# Designing a minibinder for ribosomal protein bS6

The target is bS6, a protein of the small ribosomal subunit, here from Dehalococcoidia bacteria.

Target sequence: MPRATISKRKRKETVSVAGDAGQKRNYELVMVLNPGSAEDKIETKVDSLNQNIVDFGGEISGVEQWGRRKLAYPIKNFMEGYYVLTRCTISPSQTGSLEAKLRISEDVLRHMLIKLDD

The site lies mostly on beta strands, which carry target V30, V32, W66 and R110 through K115. Around them are a loop containing A72 and Y73, a helix bearing E99, and the tail ending at D118.

The binder is a helical minibinder of 91 residues, and its starting sequence is the current lead as we begin.

Starting binder: MEELSDEEINRLLDEEKKKHYGKPDEEARESMKELMREVEKVDAKDKKKLRKLLRRYARELGPDNLEVMMEAFPEHSVMRKLRRLLRYRRR

The predicted pose of the binder on its target:
């Protein structure tokens, strides 16, 4: 049996989830979401966006929906946004990928990721 | 330039927010001033304490109000400390 193949797969899996093994840290993610139309389900949007945390090897410990609030300024012609706080753990090595995914999402007007741990 | 009185800070925050929304938000303004006062006391190297302050005020400010602060006082030492912690970008 070619054991080298198994070793290469293990290394590739380790690289593809780099930083998951030993350095998950606590974060709070604040998202400002477009409020959508009446037929849009905000909870579905929140769940889909928070799935990105799990996809990057993180865990969600809590979600607080802060509701619709006037924006400090119009963003993409929206005058209001829907604010959500997600408490989570994720490797610091994956936070760039998470933020990049949120930046390209049409549903996310702004986000702020706050590291809680030392 | 960075030595603004409290009343001048209030006026600049109100003017910047007015450009985007018109009406000042008194609670957000007070939270901005409190955050600025607290951050001023913290050494720029103490990123853990600066993060704790951001976390404390995150509910009242959010990324949109923080952007108003940074636009109103772009060269203030407090904004330089906060900008290093956030990936803030204009729109």
């Amino acid at each position: 049996m070619p054991r080298a193949t198994i070793s290469k797969r293990k290394r590739k899996e380790t690289v593809s989830v780099a930083g998951d093994a030993g350095q998950k840290r606590n974060y709070e993610l604040v998202m400002v979401l477009n409020p959508g139309s009446a037929e849009d389900k905000i909870e579905t949007k929140v769940d889909s966006l928070n799935q990105n945390i799990v996809d990057f090897g993180g865990e969600i410990s809590g979600v607080e929906q802060w509701g619709r609030r006037k924006l400090a300024y119009p963003i993409k012609n929206f005058m209001e946004g829907y604010y959500v706080l997600t408490r989570c753990t994720i490797s610091p090595s994956q936070t760039g990928s998470l933020e990049a995914k949120l930046r390209i999402s049409e549903d996310v007007l702004r986000h702020m990721l706050i590291k809680l741990d030392d | 330039m960075e030595e603004l009185s409290d009343e001048e800070i209030n006026r600049l925050l109100d003017e910047e927010k007015k450009k985007h929304y018109g009406k000042p938000d008194e609670e957000a303004r007070e939270s901005m001033k409190e955050l600025m006062r607290e951050v001023e006391k913290v050494d720029a190297k103490d990123k853990k304490k600066l993060r704790k302050l951001l976390r404390r005020y995150a509910r009242e400010l959010g990324p949109d109000n923080l952007e108003v602060m940074m636009e109103a006082f772009p060269e203030h030492s407090v904004m330089r400390k906060l900008r290093r912690l956030l990936r803030y970008r204009r729109r």

None of these binders has been made or tested, so every structure and binding effect is a prediction.

## K48R, R55Y and V68T

Q: What happens when the binder takes K48R, R55Y and V68T?

A: The variant is predicted to weaken binding. In the current lead, R55 on helix 3 forms a salt bridge with target E28, V68 packs against target Y73, and K48 only grazes the tail. Tyrosine cannot supply that charge pairing, a plausible cost. The variant has no reliable pose, so its new contacts are unknown.

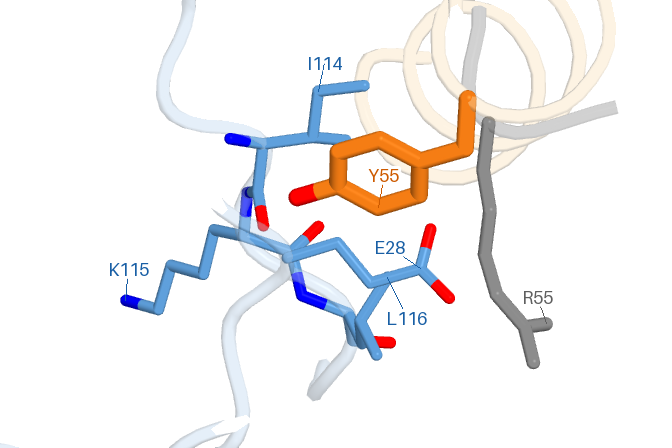
R55Y near target E28 and L116, overlaid on the earlier pose, with the old side chain gray, the new one orange and target residues blue. In every panel, a dashed line is a polar contact in that particular model; the description keeps to bonds found in a majority of the models.

## E34R and D64H

Q: How does the binder fare with E34R and D64H?

A: The predicted effect is negative. D64 on helix 4 hydrogen-bonds to target Y83 and the backbone of target A72, while E34 has no steady partner. Histidine changes the shape and charge at 64, but without a trustworthy pose we cannot say which swap is responsible.

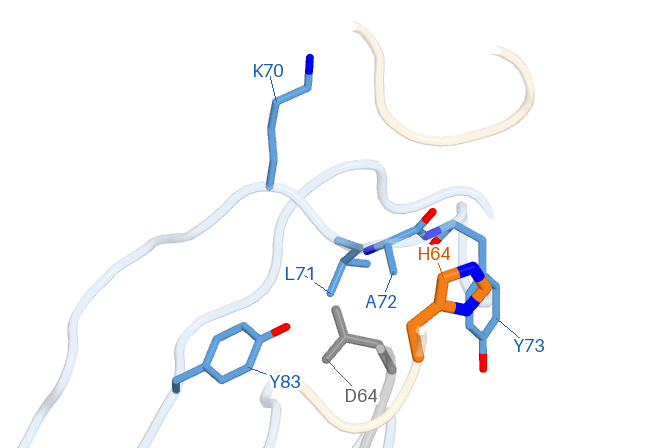
D64H near target A72, Y73 and Y83, overlaid on the earlier pose.

## G62L, P63L and L86R

Q: What do G62L, P63L and L86R do together?

A: They are predicted to destabilize the complex, whose pose becomes uncertain. Binder P63 nestles against target V32 and R110 through M112, and binder L86 also rests on M112. Leucines at 62 and 63 may crowd the turn into helix 4, while arginine brings charge to a greasy contact.

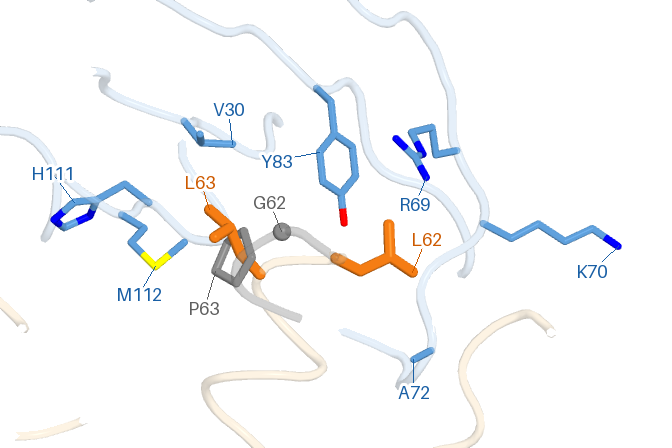
P63L and G62L near target V30, H111 and M112.

## E60P, L66R and R91E

Q: And if we combine E60P, L66R and R91E?

A: This is predicted to be very harmful. R91E could relieve repulsion from target R110, but L66R puts a charge where leucine packs on target M112. Proline at 60, which lacks a backbone NH, may also distort helix 3. No dependable pose tests these inferences.

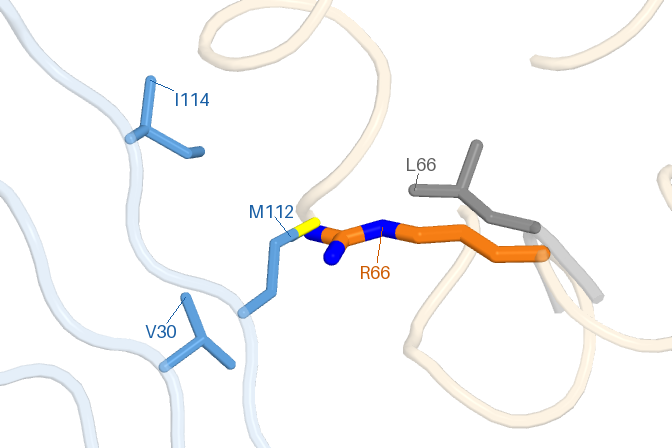
L66R near target V30, M112 and I114, overlaid on the earlier pose.

## D64E, N65Q, E67D and S77P

Q: How do D64E, N65Q, E67D and S77P work out?

A: Weaker binding is predicted, with no settled pose. Binder E67 hydrogen-bonds to target Y73 and pairs with target R110, and aspartate may fall short of both. The swaps at 64 and 65 lengthen side chains beside the target loop. S77 has no steady contact, though proline could disturb helix 5.

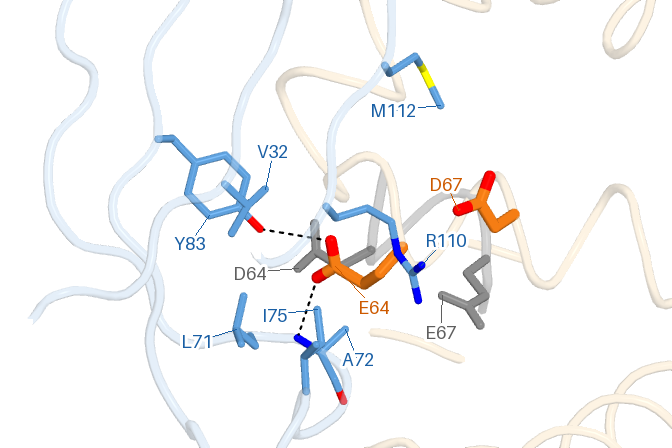
D64E and E67D near target A72, Y83 and R110.

## L66V and L86N

Q: What follows from L66V and L86N?

A: The pair is predicted to be harmful. Both binder leucines pack on target M112. Valine is shorter and asparagine is polar, so the methionine probably loses nonpolar cover, though the new arrangement is unresolved.

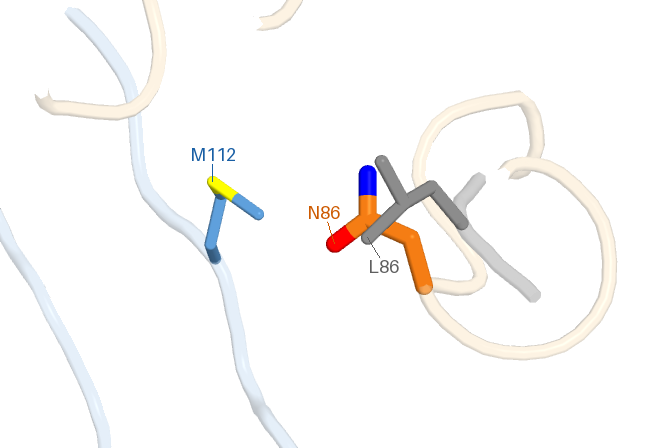
L86N beside target M112.

## R51K, L54T, P63D and L86F

Q: What about R51K, L54T, P63D and L86F?

A: The predicted effect is strongly negative, and the binder's placement is unclear. Its R51 and L54 only brush target I114, whereas P63 and L86 pack on target M112. Aspartate at 63 is a likely culprit, since burying a charge on a largely nonpolar patch is costly.

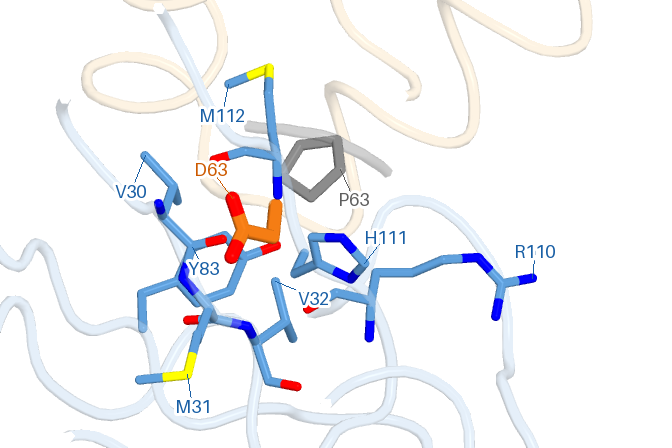
P63D near target V30, V32 and M112, overlaid on the earlier pose.

## R51M, L66D, E67S and V68I

Q: Where do R51M, L66D, E67S and V68I take us?

A: They are predicted to weaken binding greatly. Aspartate replaces the leucine on target M112, and serine cannot keep E67's salt bridge to target R110. Either could matter more than the mild change at 68, but no credible pose separates them.

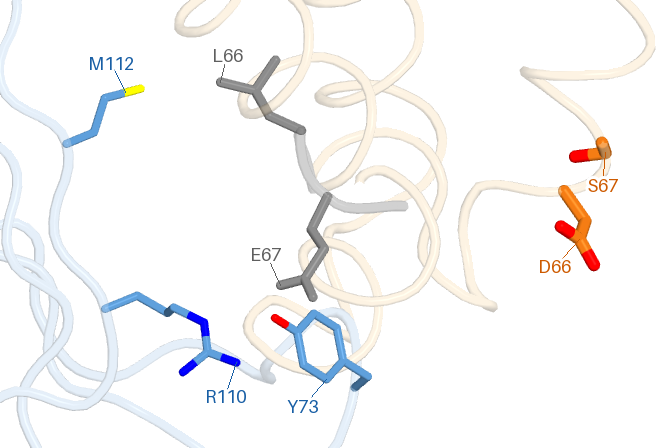
E67S and L66D near target Y73, R110 and M112, overlaid on the earlier pose.

## Y21R, R51E, R59I and E67I

Q: What is the effect of Y21R, R51E, R59I and E67I?

A: The variant is predicted to destabilize the complex severely, leaving its pose in doubt. Binder R59 pairs with target E64 and packs on target W66, while binder Y21 rests on target Y73 and M79. The isoleucines remove the charges at 59 and 67, and arginine removes the ring at 21, so several losses may add up.

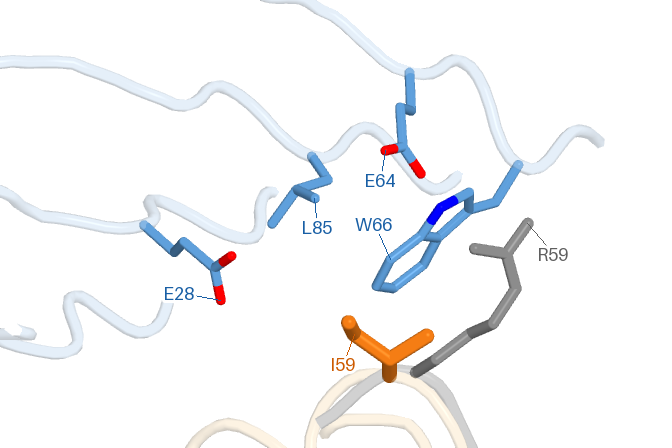
R59I near target E64 and W66, overlaid on the earlier pose.

## H20A, Y21F, E60M and E67N

Q: How does a variant with H20A, Y21F, E60M and E67N compare?

A: It is predicted to be harmful and cannot be placed with confidence. Binder H20, Y21 and E67 all touch target Y73, while E60 scarcely reaches the target. Phenylalanine keeps a ring, but alanine loses one and asparagine loses a charge, which may loosen the hold on the loop.

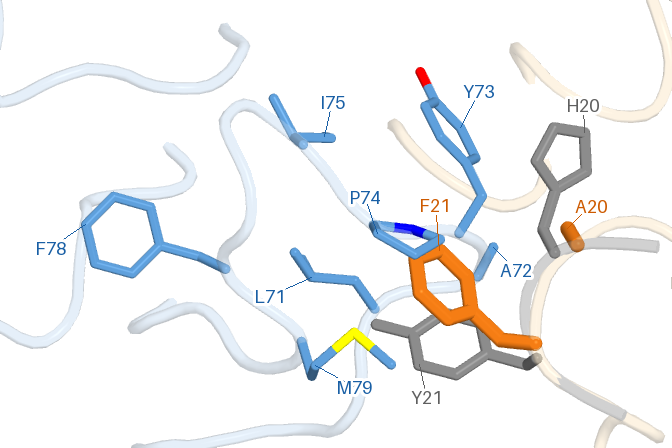
Y21F and H20A near target Y73 and M79, overlaid on the earlier pose.

## P63D and E67D

Q: What if only P63D and E67D are made?

A: The predicted effect is again strongly negative, with no firm pose. Aspartate at 63 would sit against target V32 and M112, and the shorter acid at 67 may miss target R110. E67D also appears in an earlier, milder loss, which casts suspicion on P63D without isolating it.

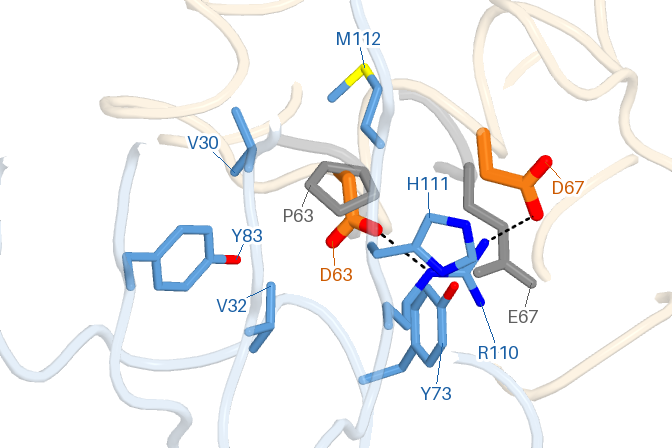
P63D and E67D near target V32, Y73, R110 and M112.

## A28H, D64H and R87V

Q: What comes of A28H, D64H and R87V?

A: This variant is predicted to strengthen binding and becomes the current lead. Binder H28 reaches target K70 and A72, where alanine had no steady contact. H64 trades aspartate's hydrogen bonds for packing on target Y73 and R110. V87 gives up a salt bridge with target E99, but packs on target Y27, T95, E99 and L113 and forms a backbone hydrogen bond with L113.

Valine favors an extended backbone, which may suit this strand edge. Elsewhere, binder D25 gains a salt bridge to target K70, and binder R59 loses its bridge to target E64. D64H also occurs in a losing variant, so its value may depend on its companions.

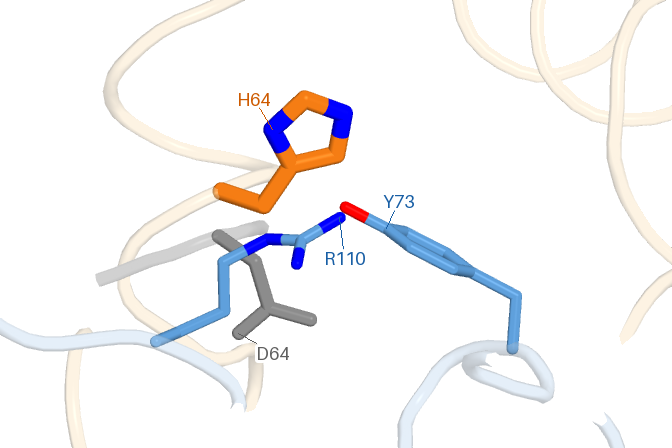
D64H beside target Y73 and R110, with the old binder overlaid on the new pose.

## R51K, P63E, N65D and L86I

Q: How does the current lead respond to R51K, P63E, N65D and L86I?

A: Much weaker binding is predicted. Binder R51 now hydrogen-bonds to the backbone of target K115 and L116, which lysine may do less well. P63E again puts an acid on the nonpolar patch, N65D adds another beside target Y73, and L86I reshapes a contact with target M112. The resulting pose is unreliable.

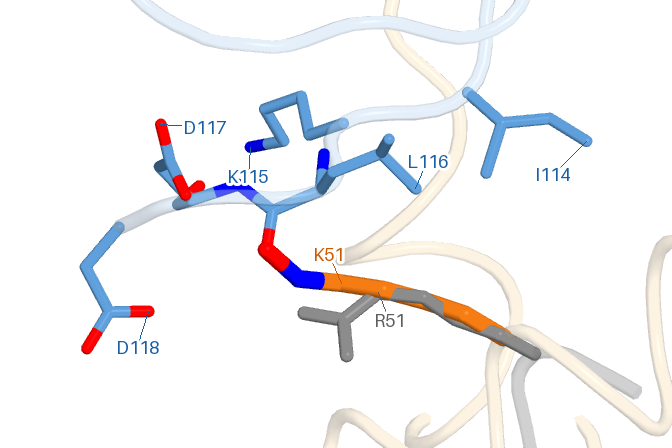
R51K near target K115, L116 and D118.

## D25S and N65G

Q: What do D25S and N65G bring?

A: They are predicted to stabilize the complex greatly, giving a new current lead. Serine loses the salt bridge to target K70, and glycine only grazes target A72 and Y73, where asparagine packed on Y73. Binder M32 now reaches Y73 and binder P63 adds target V30, though binder L54 and A58 lose their packing on M112.

These contacts do not explain so large a gain. Removing the side chain at 65 may let helix 4 settle differently.

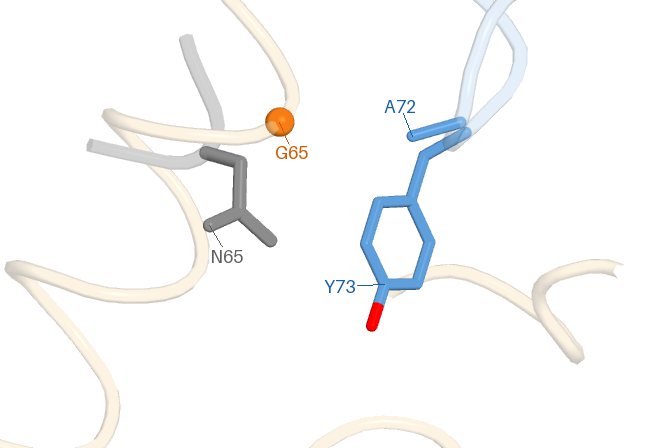
N65G beside target A72 and Y73.

## P24F, E60K, P63I and L85G

Q: What happens with P24F, E60K, P63I and L85G?

A: The set is predicted to be very harmful, and no clear pose emerges. Isoleucine is nonpolar but may not fit proline's seat on target V30, V32 and M112. Phenylalanine adds bulk against target Y73, lysine puts like charge near target R69, and glycine may loosen the binder backbone that bonds to target K115.

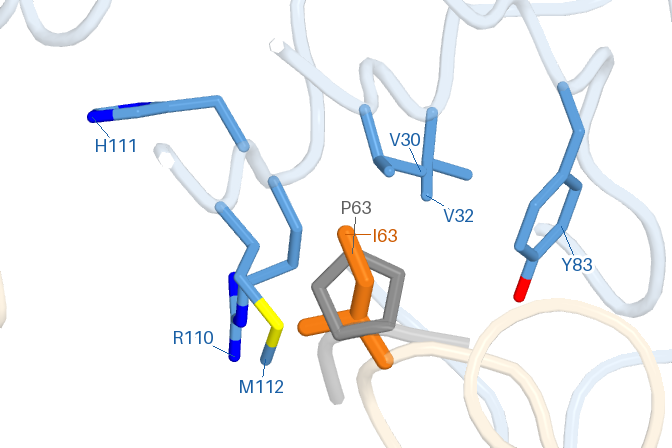
P63I near target V30, V32 and M112.

## K47H and L85Q

Q: And K47H with L85Q?

A: A large weakening of binding is predicted, again without a dependable pose. Binder K47 forms a salt bridge with target D118, which a mostly neutral histidine would struggle to keep. Binder L85 bonds to target K115 through its backbone, so any cost of glutamine is probably indirect, perhaps through the packing of helix 5.

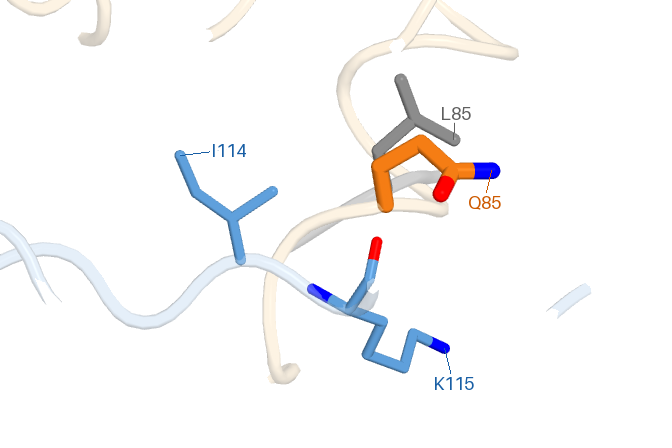
L85Q near target I114 and K115.

## S31A, V68L, P74R and L86V

Q: What results from S31A, V68L, P74R and L86V?

A: The predicted effect is positive, and the variant becomes the current lead. Binder L68 still packs on target Y73, and V86 keeps target M112 while letting go of I114. Positions 31 and 74 have no steady contact before or after.

Elsewhere, binder E60 gains a salt bridge with target R69, and H64 adds packing on target L71 and a hydrogen bond to the backbone of A72. Binder M32 leaves Y73, and E67 loses its bridge to target R110. The gain may reflect a small reseating, with no single swap to credit.

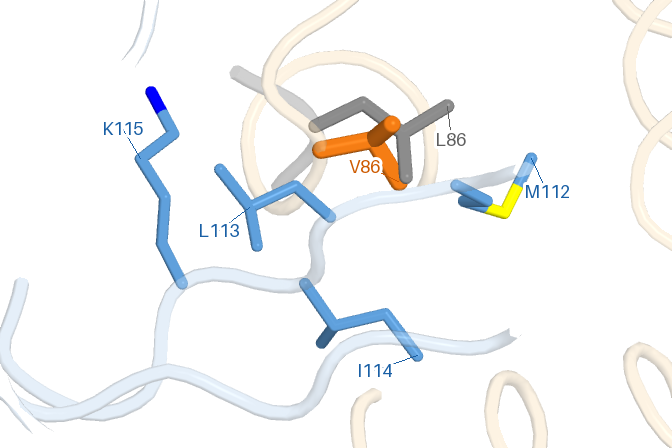
L86V near target M112 and I114.

## The final design

That last variant is the best overall, with a confidently modelled interface and much stronger predicted binding than the start. It carries D25S, A28H, S31A, D64H, N65G, V68L, P74R, L86V and R87V.

Final binder: MEELSDEEINRLLDEEKKKHYGKPSEEHREAMKELMREVEKVDAKDKKKLRKLLRRYARELGPHGLELMMEAFREHSVMRKLRRLVVYRRR

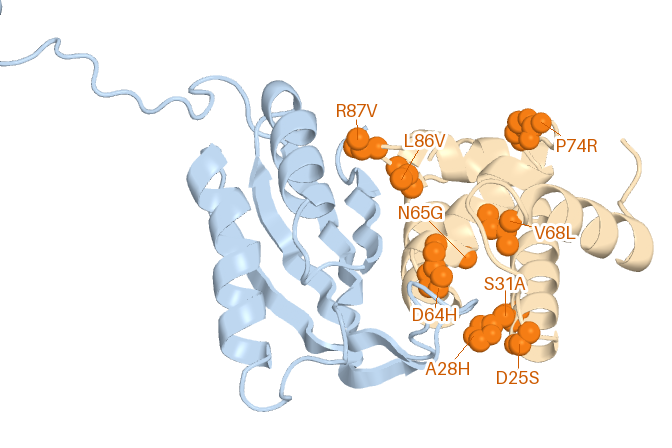
The final complex, with the target pale blue, the binder pale orange and side chains that differ from the start as orange spheres.

## What this target wants

The predictions favor compact, nonpolar contacts on the strand face: binder P63 on target V30, V32 and M112, with binder L66 and V86 also on M112. Along the strand edge, they favor backbone hydrogen bonds from binder L85 and V87 to target K115 and L113. At the target's A72 and Y73 loop, the favored combination is histidines at binder 28 and 64, glycine at 65 and leucine at 68.

Around the rim, the modelled binder matches charges: its K47 and R51 face target D118, R55 faces target E28, E60 faces target R69, and R89 faces target E99.

The predictions argue against replacing P63, especially with an acid, and against charged or polar side chains at 66 and 86. Every variant that alters E67 or L85 also loses ground. Since all swaps come in groups, these preferences are inferences about combinations.